Redesigning a minibinder against gamma-glutamylcyclotransferase

The target was gamma-glutamylcyclotransferase from a Calditrichota bacterium.

Target sequence: MQKFPFPEETLLFVYGTLRSEFSENSYQQFLNMHAQILGRGFLCGKLFDLGNYPAAIAATDPENRVVGEIYALNPSTYLELLRILDEYESCNGPAPEYVRRQCTVKLGNHIVRAWVYLYHREIENMIPIPDGDYVNHCMRKAR

Starting binder: SEEEDRAKFNEDISKAAAALLQEMKEIVEKSGGSPEAQELLKEAKKQFEKLQSSSDADDRIRYFIRILRIFRKMRR

Structure prediction before any mutation:
């Protein structure tokens, strides 16, 4: 059995507009050019629709999960890529919309630590996404 | 190699910045050329010129981030 060969600091869990299904998103394209998609992942958390993009908050209850994808960022450039993604996710400044934290996520049979952009503001009056899957949610909205 | 990966990343930053400028030009055309949109585009072009003339990796990322911020303002 192959050891999990990816350093945890290079792992990124994406659950929203950076998911591979959003192939017209230039930030998703840029991520895909400088990272290797490892597969579907799951975060213990809750997901909400903000209108044009989602918000995840972490949770400990195993009934709550957020569906996403895990990327292994290229070790040679991952710090630079994270700087760009931090700006895309509005993580900079005194009142950031998202914060980047390492969280425990599931990838197949592996339990790994990966970077996640968690919503940092109040979630009052936000629309829940009960199955935790933003792509499925968007497909339902487009019908 | 590490050198090849960094070179590609650097090239792709330039390509992404150019693509953002193209999107901004289209937004300005759609808005009828509002003074606010034209000024944001002018500033983004200045940052792009700095990016293209810089060899320092940290500076190049800084200029790219400035273009991203301008783009975000224009889309509001």
């Amino acid at each position: 059995m192959q050891k999990f060969p990816f350093p945890e600091e290079t792992l990124l869990f994406v659950y929203g507009t950076l998911r591979s299904e959003f192939s017209e998103n230039s930030y998703q394209q840029f991520l895909n050019m400088h990272a290797q998609i490892l597969g579907r992942g799951f975060l213990c958390g809750k997901l909400f629709d903000l209108g044009n993009y989602p918000a995840a908050i972490a949770a400990t209850d195993p009934e709550n999960r957020v569906v996403g994808e895990i990327y292994a960022l290229n070790p040679s450039t991952y710090l630079e890529l994270l700087r760009i993604l931090d700006e895309y996710e509005s993580c900079n400044g005194p009142a950031p919309e998202y914060v980047r934290r390492q969280c425990t996520v599931k990838l197949g049979n592996h339990i790994v630590r990966a970077w996640v952009y968690l919503y940092h503001r109040e979630i009052e009056n936000m629309i829940p996404i009960p199955d935790g899957d933003y792509v499925n949610h968007c497909m339902r909205k487009a019908r | 190699s590490e050198e090849e990966d960094r070179a590609k990343f650097n090239e792709d930053i330039s390509k992404a910045a150019a693509a953002l400028l193209q999107e901004m030009k289209e937004i300005v055309e759609k808005s009828g050329g509002s003074p606010e949109a034209q000024e944001l585009l002018k500033e983004a072009k200045k940052q792009f010129e700095k990016l293209q003339s810089s060899s320092d990796a940290d500076d190049r990322i800084r200029y790219f981030i400035r273009i991203l911020r301008i783009f975000r303002k224009m889309r509001r």

Every structure and verdict here came from computation, with predicted interface quality standing in for measured affinity.

We began with Arg6Met+Asp12Gly, which behaved in the prediction as a severely compromised binder, so the starting design remained the current lead. On the binder's first helix, Asp12 had rested against the target's Phe30, Met33 and His34 and hydrogen-bonded to His34. Glycine hardly reached that patch, while Met6 settled against the target's Thr77. Losing a side chain and putting flexible glycine in a helix probably outweighed that gain, though the two mutations were not separated.

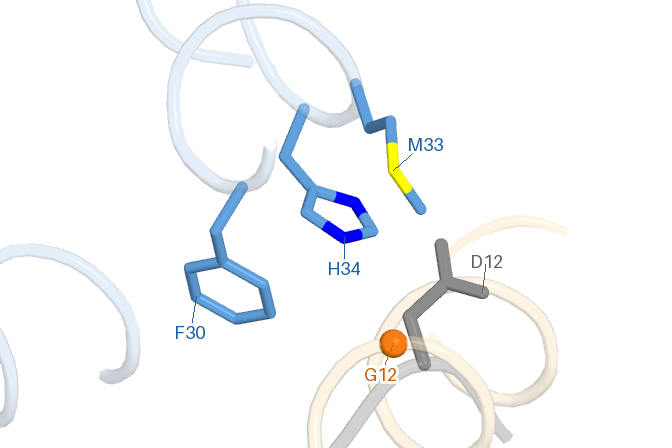
Asp12Gly beside the target's Phe30, Met33 and His34, with the old side chain in gray, the new in orange and target residues in blue. The close-ups each come from a single predicted structure, whose polar contacts are dashed; only those that persist from model to model count as bonds in the text.

In round two, the modeled complex suggested that Glu2Thr+Ile65Phe greatly loosened binding, and we dropped it. Thr2 gained a hydrogen bond to the target's Ser76. On the third helix, Ile65 had met the target's Glu87, and phenylalanine spread onto Arg83 and Ile84 as well. The added contacts did not explain the loss, although the ring may have fitted awkwardly.

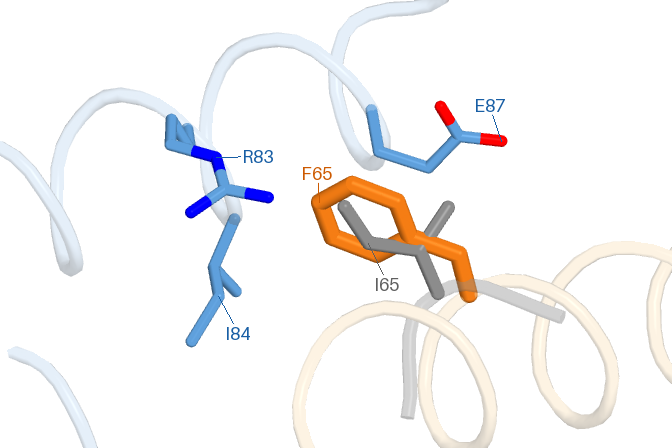
Ile65Phe with the target's Arg83, Ile84 and Glu87.

Looking next at Glu2Asp+Ile13Met, the predicted verdict was neutral, and the starting design stayed. Asp2 hydrogen-bonded to the target's Ser76, which glutamate had only grazed, and Met13 lay against the target's Phe30 as isoleucine had. A bond at the exposed tip of a helix may be worth little, since water competes for it.

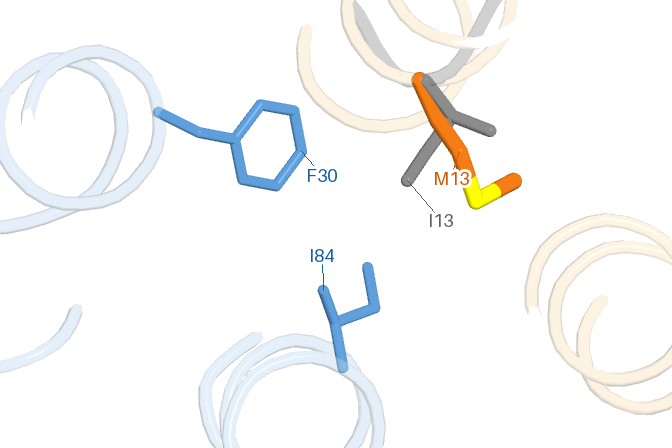
Ile13Met with the target's Phe30 and Ile84.

What Ile61Trp+Arg72Tyr produced in round four was far weaker predicted binding, and it was discarded. Ile61 had nestled against the target's Glu80, Arg83 and Ile84, while Arg72 had hydrogen-bonded to Ser90 and the backbone of Glu87 and Tyr88. The variant could not be placed reliably on the target, so we had no new contacts to read. Crowding at 61 and lost bonds at 72 were both possible causes.

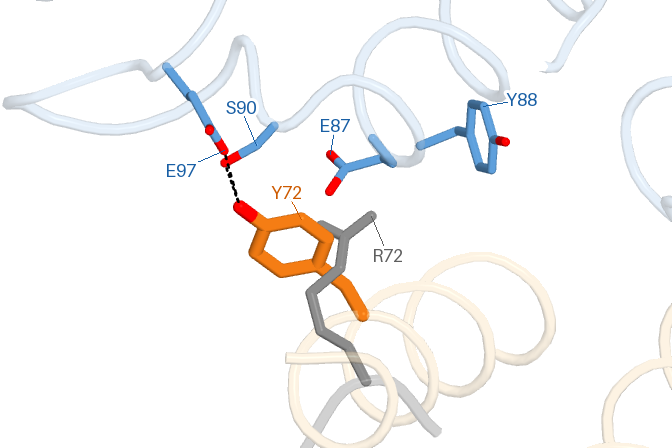
Arg72Tyr with the target's Glu87, Tyr88, Ser90 and Glu97.

Variant Arg62Glu+Phe64Leu behaved as an improved binder in the model and became the current lead. Arg62 had sat at the edge of the target's Arg83, positive charge near positive charge, and glutamate turned that into a salt bridge. Leu64 kept phenylalanine's contact with the target's Ile84 using less bulk. The binder's Ile65 also gained Arg83, while its Ile13 left Phe30. Either mutation could have supplied the benefit.

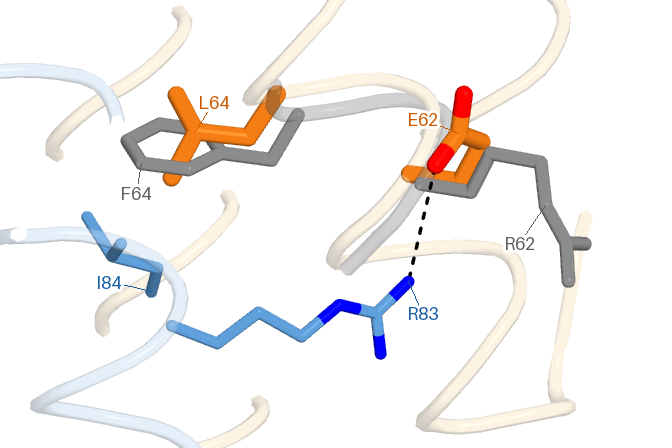
Phe64Leu+Arg62Glu with the target's Arg83 and Ile84.

In round six, the modeled complex suggested that Ile61Leu+Leu68Thr tightened binding, and this pair was carried forward too. Leu61 kept the same neighbors as isoleucine. Thr68 retained leucine's contacts with the target's Tyr27 and Glu87, added Tyr88, and hydrogen-bonded to Tyr27. Elsewhere, the binder's Ala16, Glu23 and Phe71 engaged the target's Phe30, Ser26 and Tyr27, respectively, though Phe9 lost Ile84. The smaller, polar threonine may have let the helices settle closer, but leucine's share was unknown.

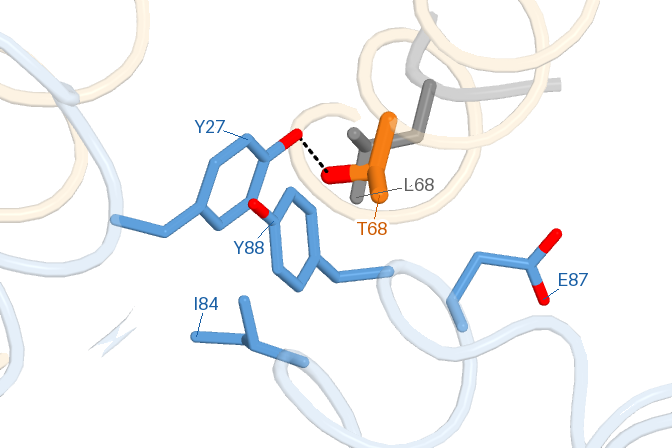
Leu68Thr with the target's Tyr27, Ile84, Glu87 and Tyr88.

For Ile67Leu+Arg75Trp, the computed verdict was neutral, leaving the current lead in place. Position 67 made no lasting contact with either side chain. Near the end of the third helix, Trp75 reached the target's Asn52 and Tyr53, where arginine had held nothing steadily, but this peripheral contact brought no evident benefit.

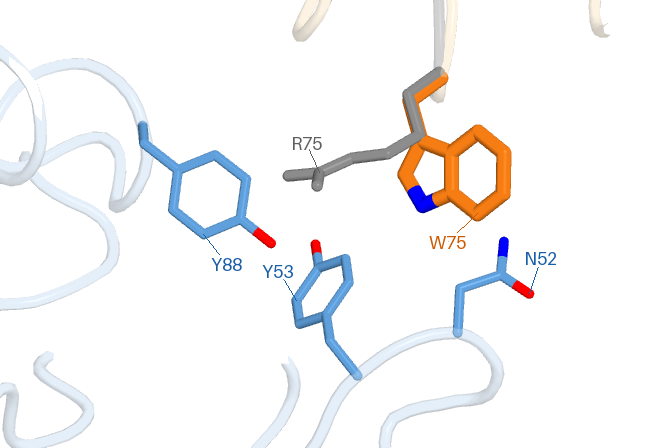
Arg75Trp with the target's Asn52, Tyr53 and Tyr88.

What Glu2Arg+Ile65Gly produced was weaker predicted binding, so we set it aside. Arg2 touched the target's Ser76 much as glutamate had. Ile65 had covered the target's Arg83, Ile84 and Glu87, whereas glycine only brushed Glu87. With round two, this suggested that position 65 wanted a medium-sized side chain, although both rounds also altered position 2.

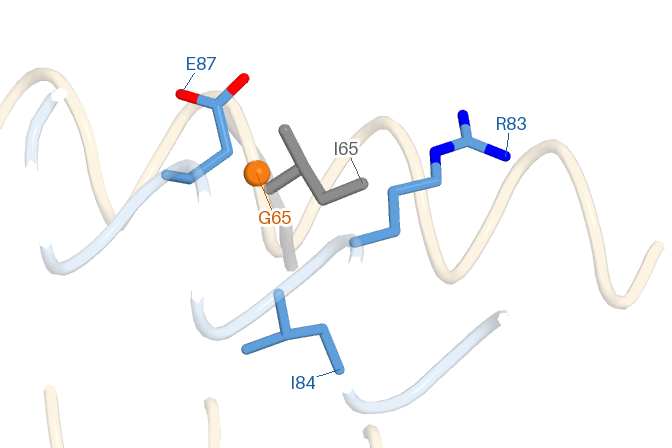
Ile65Gly with the target's Arg83, Ile84 and Glu87.

In round nine, Ala16Leu+Arg75Trp behaved as an improved binder in the prediction and took over as the current lead. In the first helix, Ala16 had reached only the target's Phe30, while leucine extended across Ser26, Tyr27 and Phe30. The binder's Phe9 also regained the target's Ile84. Trp75 made no steady contact this time and had been part of a neutral pair earlier, so leucine filling space beside the aromatic rings was the likelier cause.

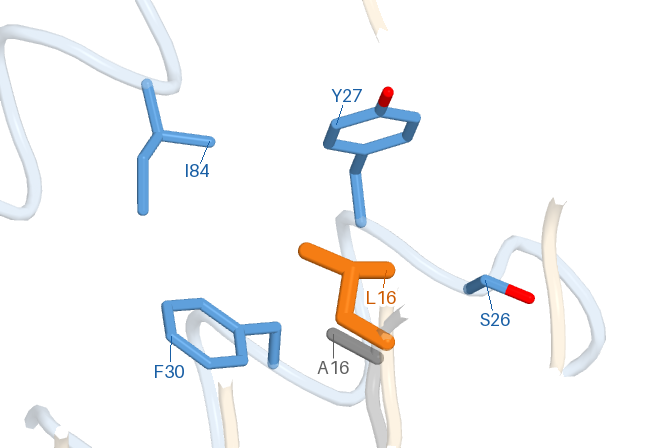
Ala16Leu with the target's Ser26, Tyr27, Phe30 and Ile84.

The modeled complex suggested that Arg6Lys+Phe9Leu did not appreciably change binding, and it was not kept. Lys6, like arginine, skimmed the target's Ser76 and Thr77. Leu9 held on to the target's Phe30, His34, Thr77 and Glu80 but fell short of Leu81 and Ile84. Apparently a smaller hydrophobic residue could cover enough of this site.

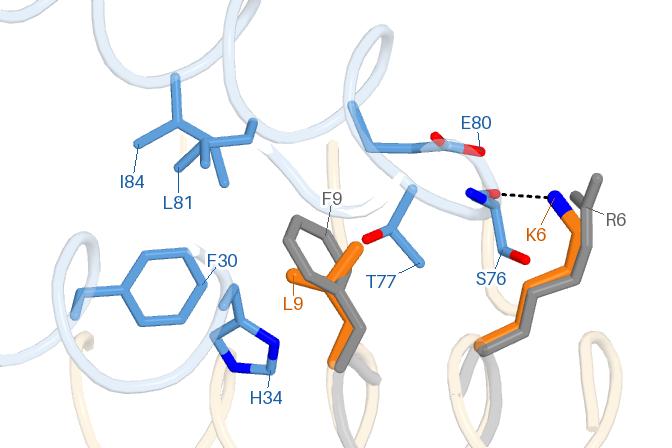
Phe9Leu+Arg6Lys with the target's Phe30, His34, Ser76, Thr77, Glu80, Leu81 and Ile84.

Turning to Asp5Thr+Ala19His, the predicted verdict was neutral, and the current lead stood. Thr5 gave up aspartate's hydrogen bond to the target's Asn74, while the binder's Arg6 gained one to the backbone of Ser76. His19 came only lightly against the target's Ser26 and Gln29, little more than alanine had managed. The Asn74 bond seemed replaceable.

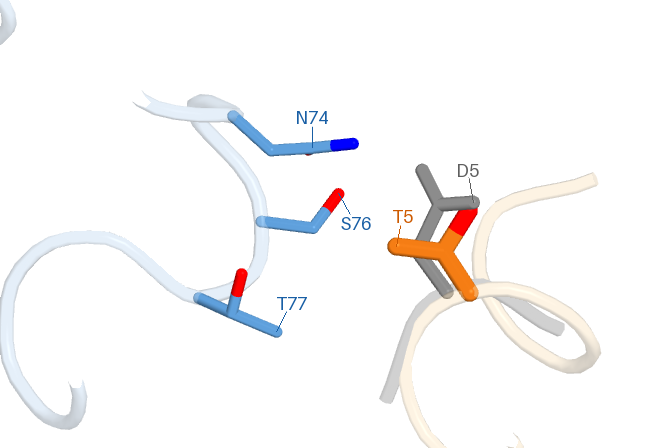
Asp5Thr with the target's Asn74, Ser76 and Thr77.

What Glu2Gln+Phe9Trp produced in round twelve was essentially unaltered predicted binding, so it was not adopted. Gln2 remained marginal to the target's Ser76, although the binder's Asp5 and Arg6 gained hydrogen bonds to that residue. Trp9 met the same target residues as phenylalanine, including Phe30, Leu81 and Ile84. The site seemed to have room for a larger ring without rewarding it.

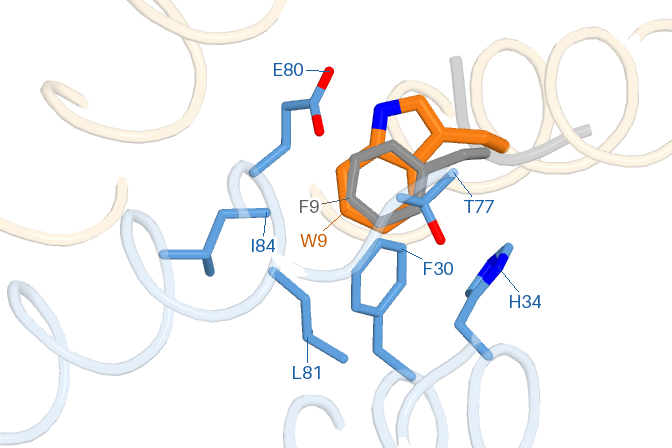
Phe9Trp with the target's Phe30, His34, Thr77, Glu80, Leu81 and Ile84.

Variant Asp12Glu+Ala19Met was predicted to behave much like the current lead, which we retained. Glu12 lost the hydrogen bond to the target's His34 but lay against Phe30, Met33 and His34, and Met19 made fuller contact with the target's Ser26 than alanine had. Set beside the glycine of round one, this hinted that covering the patch mattered more than the bond.

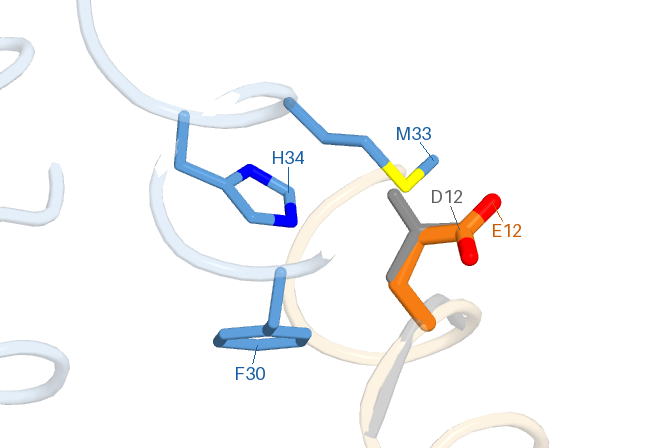
Asp12Glu with the target's Phe30, Met33 and His34.

In round fourteen, the modeled complex suggested that Arg6Gln+Trp75Phe left binding about where it was, and neither mutation was kept. Gln6 stayed on the fringe of the target's Ser76 and Thr77, and neither aromatic residue at 75 held the target steadily. With so little contact before or after, the result was unsurprising.

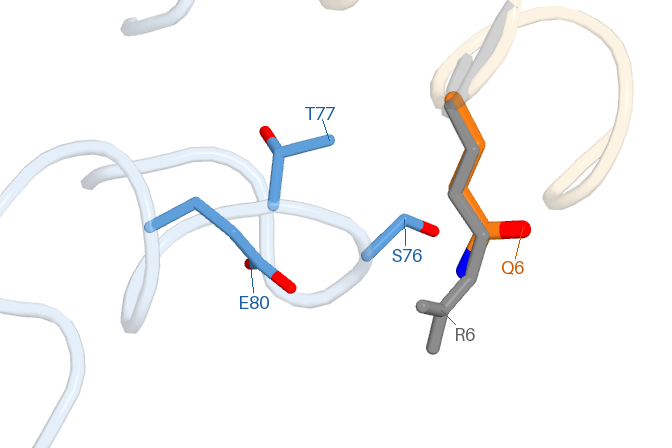
Arg6Gln with the target's Ser76, Thr77 and Glu80.

Looking at Leu20Ala+Arg69Gln, the computed verdict was neutral, and the current lead held. Ala20 largely withdrew from the target's Tyr27, and Gln69 still touched the target's Glu87 but could not form arginine's salt bridge. The binder's Glu23 also lost its bond to Ser26, while Trp75 found Tyr53. The contacts did not make clear why these losses cost so little.

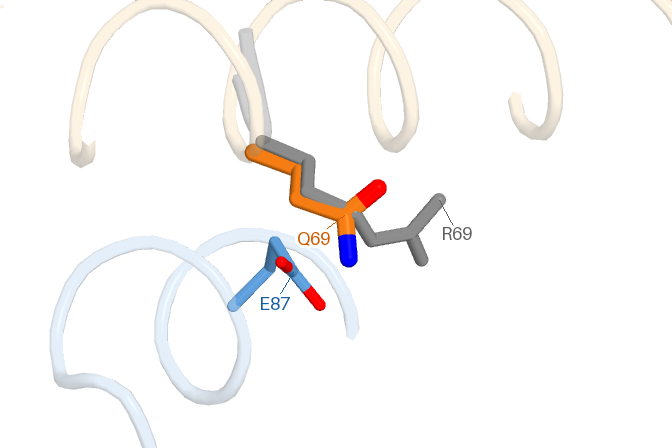
Arg69Gln with the target's Glu87.

What Leu16Ile+Arg72Thr produced was practically unchanged predicted binding, and we passed over it. Ile16 covered the target's Ser26, Tyr27 and Phe30 as leucine had. Thr72 kept contact with the target's Tyr88 but surrendered arginine's bonds to Glu87 and Ser90. The binder's Arg6 may have compensated by bonding to the target's Ser76 and Glu80. Still, losing Arg72's bonds now seemed insufficient to explain round four, making bulk at 61 or 72 more suspect.

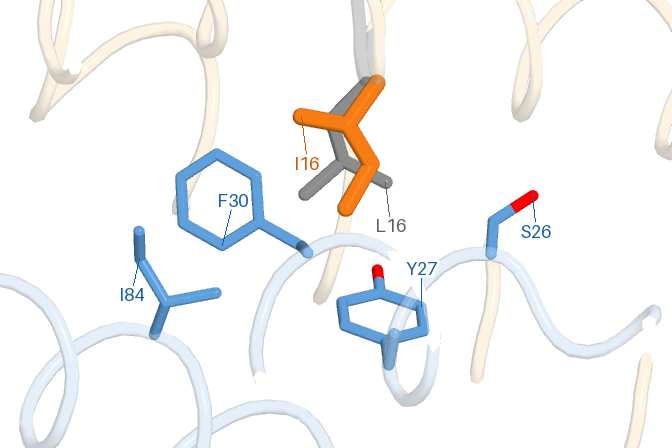
Leu16Ile with the target's Ser26, Tyr27, Phe30 and Ile84.

In round seventeen, Asp12Gln+Glu62Tyr behaved in the model as a binder equivalent to the current lead and did not replace it. Gln12 covered the target's Phe30, Met33 and His34 without aspartate's hydrogen bond. Tyr62 lost the salt bridge to the target's Arg83 and found no steady partner. So the gain in round five may have owed more to removing Arg62, or to Leu64, than to the bridge itself.

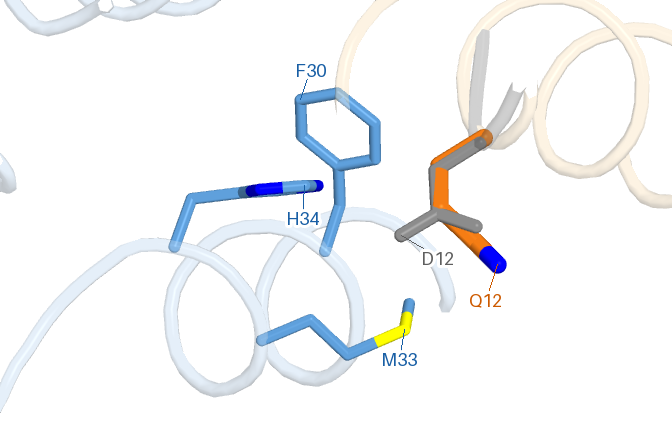
Asp12Gln with the target's Phe30, Met33 and His34.

The best design overall was therefore the one from round nine, carrying Ala16Leu+Ile61Leu+Arg62Glu+Phe64Leu+Leu68Thr+Arg75Trp. It was predicted to bind far better than the starting design, with a confidently modeled interface.

Final binder: SEEEDRAKFNEDISKLAAALLQEMKEIVEKSGGSPEAQELLKEAKKQFEKLQSSSDADDRLEYLIRITRIFRKMWR

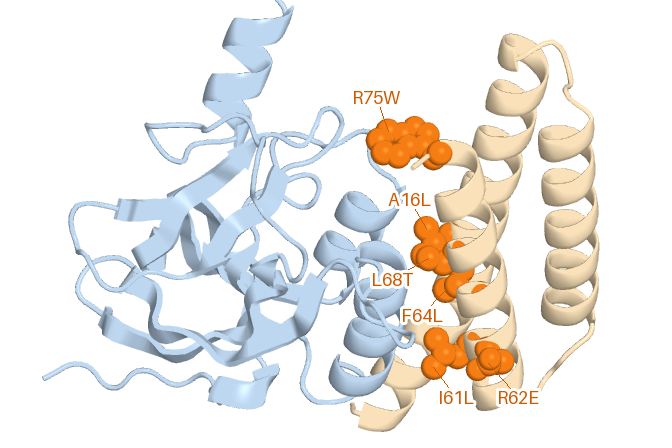
The whole final complex, with the target in pale blue, the binder in pale orange and side chains that differ from the start as orange spheres.

So what did this target want? The predictions favored hydrophobic coverage of the target helices bearing Tyr27, Phe30 and Ile84. On the binder's first helix, that meant phenylalanine, leucine or tryptophan at 9, leucine or isoleucine at 16, and a side chain at 12 able to cover Phe30 and His34, whether aspartate, glutamate or glutamine. On the third helix, they favored medium aliphatic residues at 61, 64 and 65 along the target's Glu80 to Glu87, and threonine at 68 to hydrogen-bond with Tyr27.

Glu62, Arg69 and Arg72 complemented the target's Arg83 and Glu87, though each could be replaced in a paired variant without a clear predicted cost. Added contacts at binder positions 2, 19 and 75 offered little. With the caution that every mutation came with a partner, the predictions argued against glycine at 12 or 65, bulky aromatics at 61, 65 or 72, and possibly a positive charge at 62 facing the target's Arg83.